An isoleucine in a loop of the target stood out at this site, because much of the nanobody's CDR2 gathered around it. The target was the large ribosomal RNA subunit accumulation protein YceD from Gammaproteobacteria, possibly a single domain of it. All structures and effects on binding described here were computed, and none was measured.

Target sequence: MLNDSLPKYFDPRKYAHHESAIEGYLPLNQLKELCAVLASDEGDAFIHLDFRVDEDRRYIATGSLKTVVQVVCQRCMDSVSQELAVDLSLAFVYDEEHAKNIPSDYDPVVMTDGEVILADMVEQEIILALPIVAYHEESGCNPTAVKYASSTDDAPDDEQKPNPFSILANFKPSKS

Starting nanobody: EVQLVESGGGLVQAGGSLRLSCVASGITDFYGKLAWYRQPPGNERDWVATILYTRTEYADSVKGRFTVSRDNAKNTLYLQMNSLEPEDTATYYCWDQKHKIWGQGTLVTVSS

Numbering ran sequentially along each chain, without an antibody numbering scheme. That isoleucine was the target's Ile132, and the site also included helix residues Glu33, Val37 and Ile127, loop residue Gln74, and strand residues Val72 and Met77. Each candidate made one edit to the current lead, initially the starting nanobody.

The first candidate changed the binder's CDR2 residue Arg55 to Asn. The arginine had hydrogen-bonded to the target backbone at Ile127 and Leu130 and rested against Ile132. With this edit applied, predicted binding was greatly reduced. No reliable complex emerged, perhaps because the short amide could not reach those backbone groups.

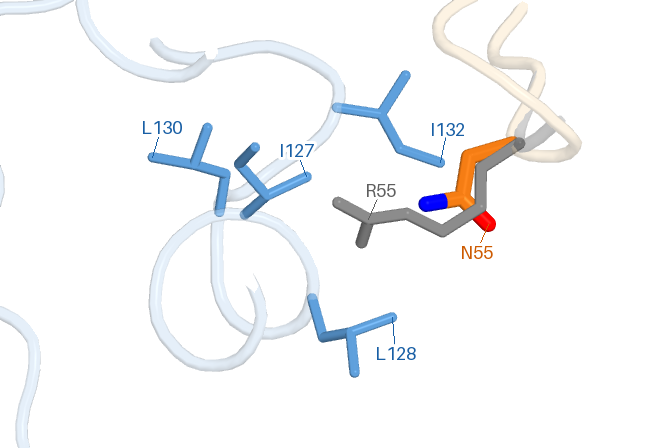
Arg55 to Asn near target Ile127, Leu130 and Ile132, with the old side chain gray, the new one orange and target residues blue. Each close-up shows one of several predicted models, with close polar atoms joined by dashes; the text counts only contacts that most of the models share.

Next came Tyr53 to Phe, also in CDR2. The tyrosine had lain against the target's Val37 and Ile127 and hydrogen-bonded to the backbone of Glu33. This edit was expected to strengthen the complex, and the candidate became the current lead. In a shifted pose, phenylalanine kept both nonpolar contacts without the hydrogen bond. A plain ring probably suited these greasy neighbours, with no hydroxyl to strip of water.

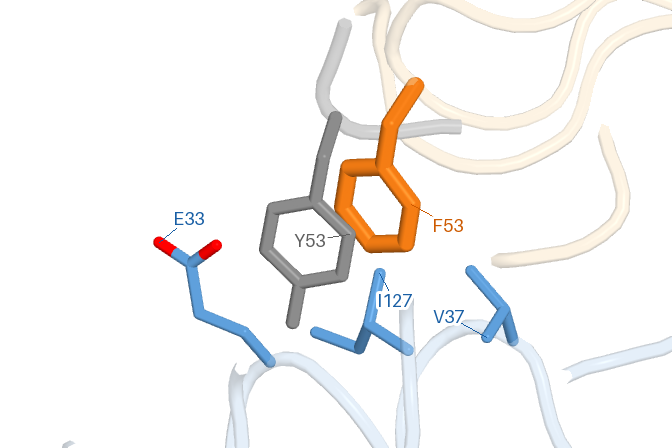
Tyr53 to Phe beside target Glu33, Val37 and Ile127.

Glu57 to Asp shortened a CDR2 side chain that touched the target's Ile132. Relative to the current lead, the candidate was predicted to be a roughly equivalent binder, and it was not adopted. Aspartate kept both the contact and the negative charge, so the extra methylene seemed dispensable.

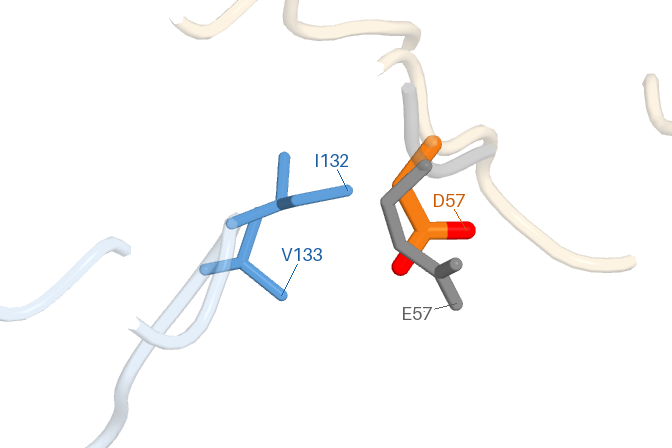
Glu57 to Asp beside target Ile132 and Val133.

Arg55 to Val followed. In the current lead, the arginine bonded to the target backbone at Ile127, Leu128 and Leu130 and packed against Leu128 and Ile132. With valine, the binder was expected to bind far less tightly. It found no credible placement, plausibly because a small hydrocarbon side chain could donate no hydrogen bonds.

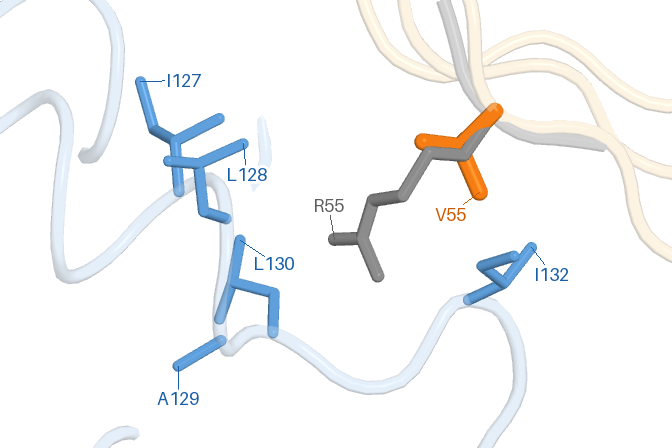
Arg55 to Val near target Ile127, Leu128, Leu130 and Ile132.

Arg55 to Gln offered the same stretch of target backbone a neutral amide, longer than that of asparagine. The predicted interaction suffered severely, and the binder's position was again uncertain. Glutamine could donate hydrogen bonds, but presumably lacked the reach and breadth of arginine's guanidinium group.

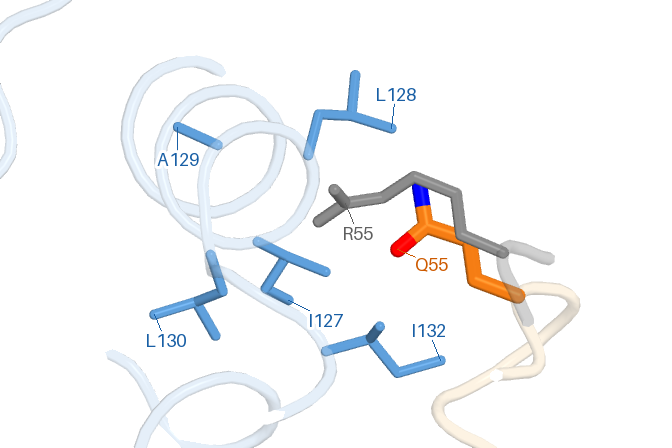
Gln in place of Arg55, with target Ile127 through Leu130 and Ile132.

Thr50 to Ser removed a methyl group from a CDR2 residue that hydrogen-bonded to the target's Gln74 and packed against Ile132. With this edit applied, modelled binding fell sharply. Serine only grazed Gln74, Ile132 and Val133. The pose shifted, and the binder's Gln97 traded its packing on target Val37 for a hydrogen bond to that residue's backbone. The methyl had probably filled space that a hydroxyl alone could not.

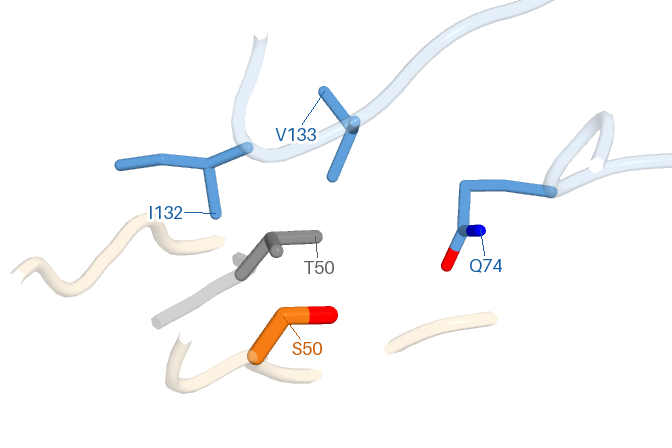
Thr50 to Ser among target Gln74, Ile132 and Val133.

Glu57 to Lys reversed the charge of the binder residue beside target Ile132. The edit was expected to weaken the complex. The nanobody adopted a different pose, in which lysine formed a salt bridge with the target's Asp107. That pairing apparently did not make up for leaving the earlier arrangement.

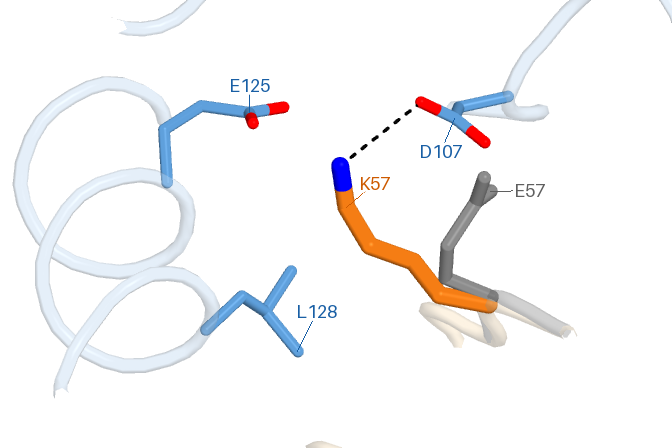
Glu57 to Lys with target Asp107, Glu125 and Leu128.

Leu52 to Ile altered a CDR2 residue nestled against the target's Val37, Leu130 and Ile132. Relative to the current lead, this was predicted to be a far poorer binder, with no dependable pose. The two side chains were isomers, so shape was the likely cause: isoleucine branched nearer the backbone and may not have fitted the same space.

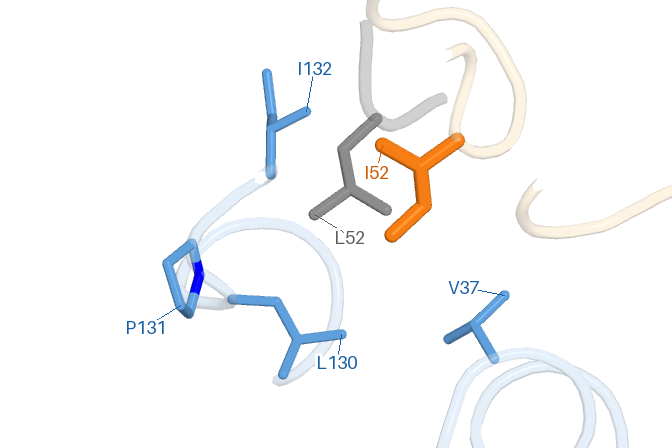
Leu52 to Ile among target Val37, Leu130, Pro131 and Ile132.

Glu57 to Arg replaced the acidic side chain on target Ile132 with a long basic one. The binder was expected to bind less tightly. It settled into a different pose, with arginine pairing with the target's Asp107 and touching Leu128. Both positive residues had thus left Ile132 for the same acid, whereas aspartate had stayed, suggesting that charge here influenced where the nanobody docked.

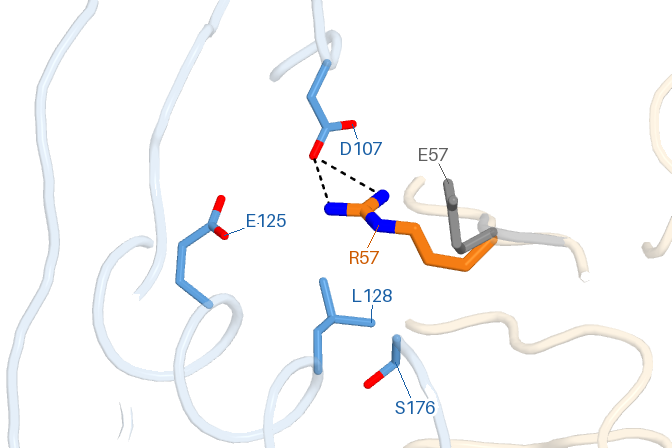
Glu57 to Arg with target Asp107, Glu125 and Leu128.

Arg55 to Tyr put an aromatic ring where arginine had bonded to the target backbone at Ile127, Leu128 and Leu130. The computed interaction suffered badly, and no convincing complex formed. A rigid ring with a lone hydroxyl probably could not reproduce that spread of hydrogen bonds.

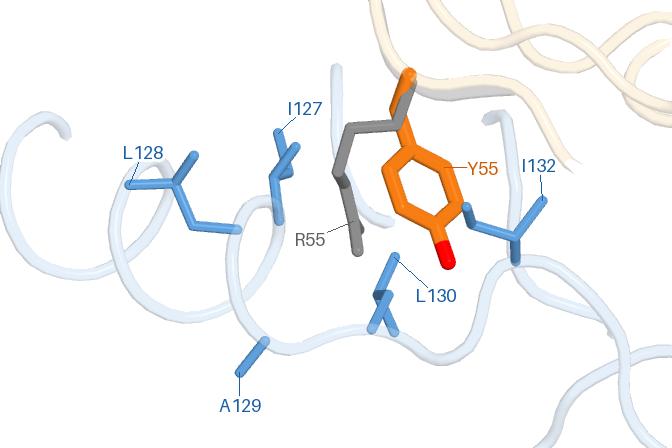
Arg55 to Tyr near target Ile127, Leu128, Leu130 and Ile132.

Arg55 to Lys kept the positive charge and much of the length of the residue gripping that backbone. With this edit applied, predicted binding was greatly reduced. In a shifted pose, lysine still touched the target's Ile132 and bonded to the backbone of Leu128, but lost Ile127 and Leu130. Charge alone was evidently insufficient, and the flat guanidinium, able to donate in several directions, seemed to be what mattered.

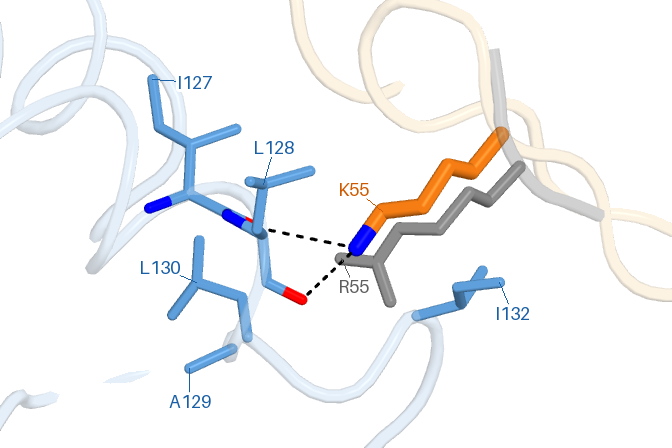
Lys in place of Arg55, with target Ile127 through Leu130 and Ile132.

Leu52 to Asn placed a polar group where leucine had met the target's Val37, Leu130 and Ile132. The edit was expected to weaken the complex drastically, and no trustworthy pose was found. Asparagine had a similar outline to leucine, but its amide was presumably ill suited to hydrocarbon surroundings. Taken with isoleucine, this suggested a need for both the shape and the nonpolar character of leucine.

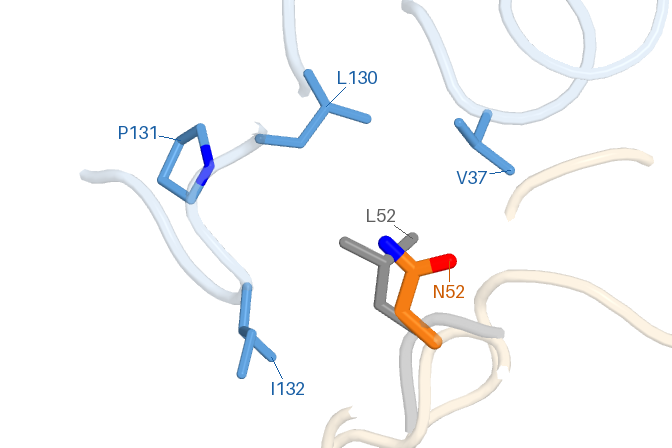
Leu52 to Asn among target Val37, Leu130, Pro131 and Ile132.

In CDR1, Tyr31 to Arg replaced a residue that both packed against and hydrogen-bonded to the target's Glu33. Relative to the current lead, the candidate was predicted to be a poorer binder. Arginine did form a salt bridge with Glu33, but the packing was gone. Ion pairs often gain little when they compete with water, which may have been the case here.

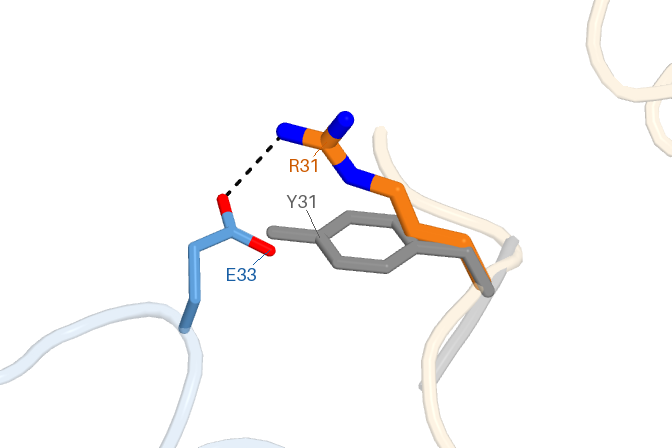
Tyr31 to Arg beside target Glu33.

In CDR3, Gln97 to Leu changed a residue lying against the target's Val37 and Val72. With leucine, the binder was expected to bind more tightly, and this candidate became the current lead, retaining Phe53. The pose shifted, but the partners stayed the same. A hydrocarbon side chain probably matched the valines better than an amide had.

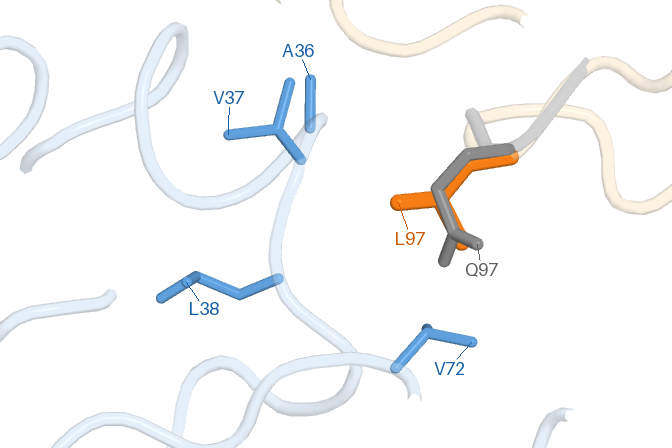
Gln97 to Leu near target Ala36, Val37, Leu38 and Val72.

Gly32 to Ala added a methyl to a CDR1 residue that only brushed the target's Val37. The predicted interaction suffered. The pose shifted, and alanine made just faint contact with Ala36 and Val37. These contacts did not explain the loss, although the loop may have needed glycine's backbone freedom.

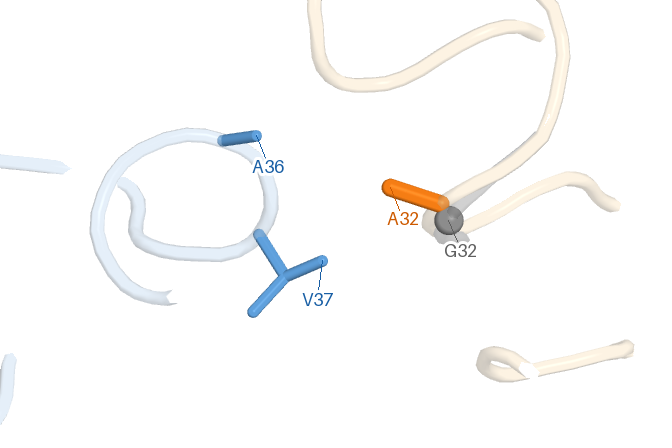
Gly32 to Ala near target Ala36 and Val37.

Arg55 to Tyr was then tried on the lead carrying Leu97, where arginine bonded to the target backbone at Ile127 and Leu130 and touched Ile132. With the edit applied, modelled binding dropped steeply, and no reliable pose remained. The gain in CDR3 had apparently not made the arginine dispensable.

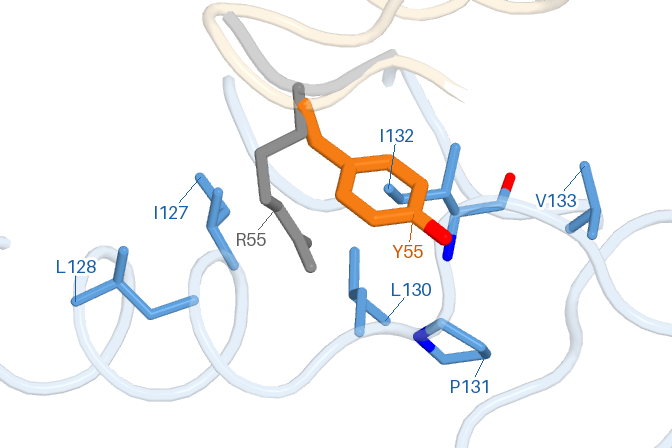
Arg55 to Tyr near target Ile127, Leu130, Ile132 and Val133.

Thr50 to Val exchanged a hydroxyl for a methyl. By this stage the threonine packed against the target's Ile132 but no longer hydrogen-bonded to Gln74. The edit was expected to strengthen the complex, and it was carried into the current lead. Valine packed against Gln74, Ile132 and Val133. As the pose shifted, the binder's Trp47 gained a hydrogen bond to target Tyr135, while its Tyr31 lost contact with Glu33. Together with the serine result, this suggested that branched, nonpolar bulk mattered more here than a hydroxyl.

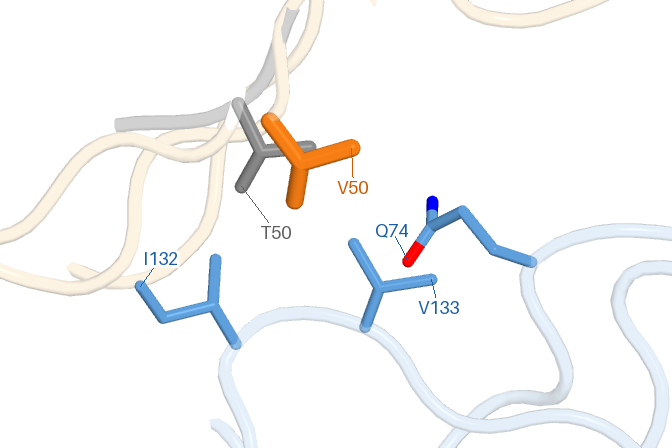
Thr50 to Val among target Gln74, Ile132 and Val133.

Gly32 to Pro placed a rigid ring in CDR1, where glycine had lightly touched the target's Val37. Relative to the current lead, the candidate was predicted to be a far poorer binder, with no credible placement. As with alanine, so slight a contact explained little. Proline restricted the backbone much more and may have distorted the loop.

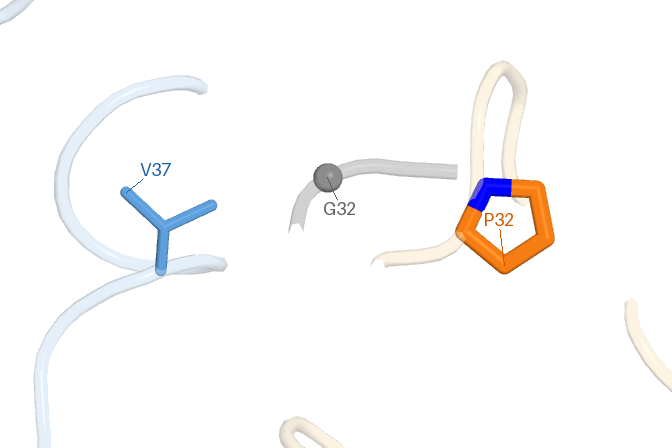
Gly32 to Pro near target Val37.

The best design overall therefore combined Tyr53 to Phe, Gln97 to Leu and Thr50 to Val. It was predicted to bind far better than the starting nanobody, and its interface was modelled with confidence.

Final nanobody: EVQLVESGGGLVQAGGSLRLSCVASGITDFYGKLAWYRQPPGNERDWVAVILFTRTEYADSVKGRFTVSRDNAKNTLYLQMNSLEPEDTATYYCWDLKHKIWGQGTLVTVSS

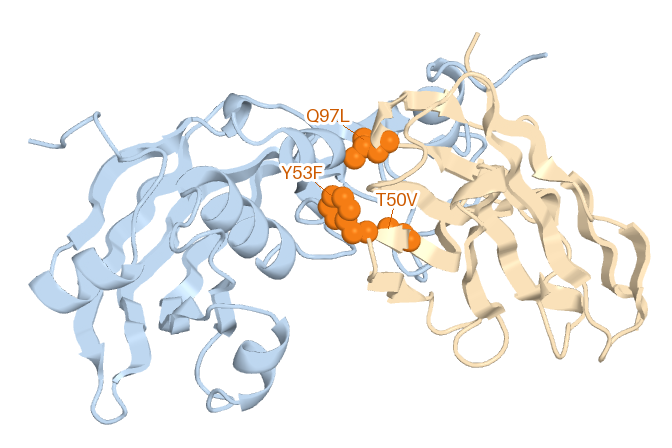
The final complex, with the target pale blue, the binder pale orange and side chains that differ from the start as orange spheres.

For this target, the predictions favored a closely fitted nonpolar surface beside a precise polar anchor. The anchor was the binder's Arg55, bonded to the target backbone at Ile127 and Leu130, and every replacement tried was far worse. The nonpolar surface comprised Val50 against target Gln74, Ile132 and Val133, Leu52 against Val37, Leu130 and Ile132, Phe53 against Val37 and Ile127, and Leu97 against Val37 and Val72.

Other contacts were present but untested. The binder's Tyr37, Trp95 and Trp102 surrounded target Met77, its Lys33 and Tyr37 hydrogen-bonded to Gln74, and its Asp46 paired with Lys147.

The predictions also favored an acidic residue at binder position 57 and glycine at 32. They argued against shrinking position 50, changing the branching or polarity of Leu52, and placing a positive charge at 57 or arginine at 31, even when a new salt bridge resulted.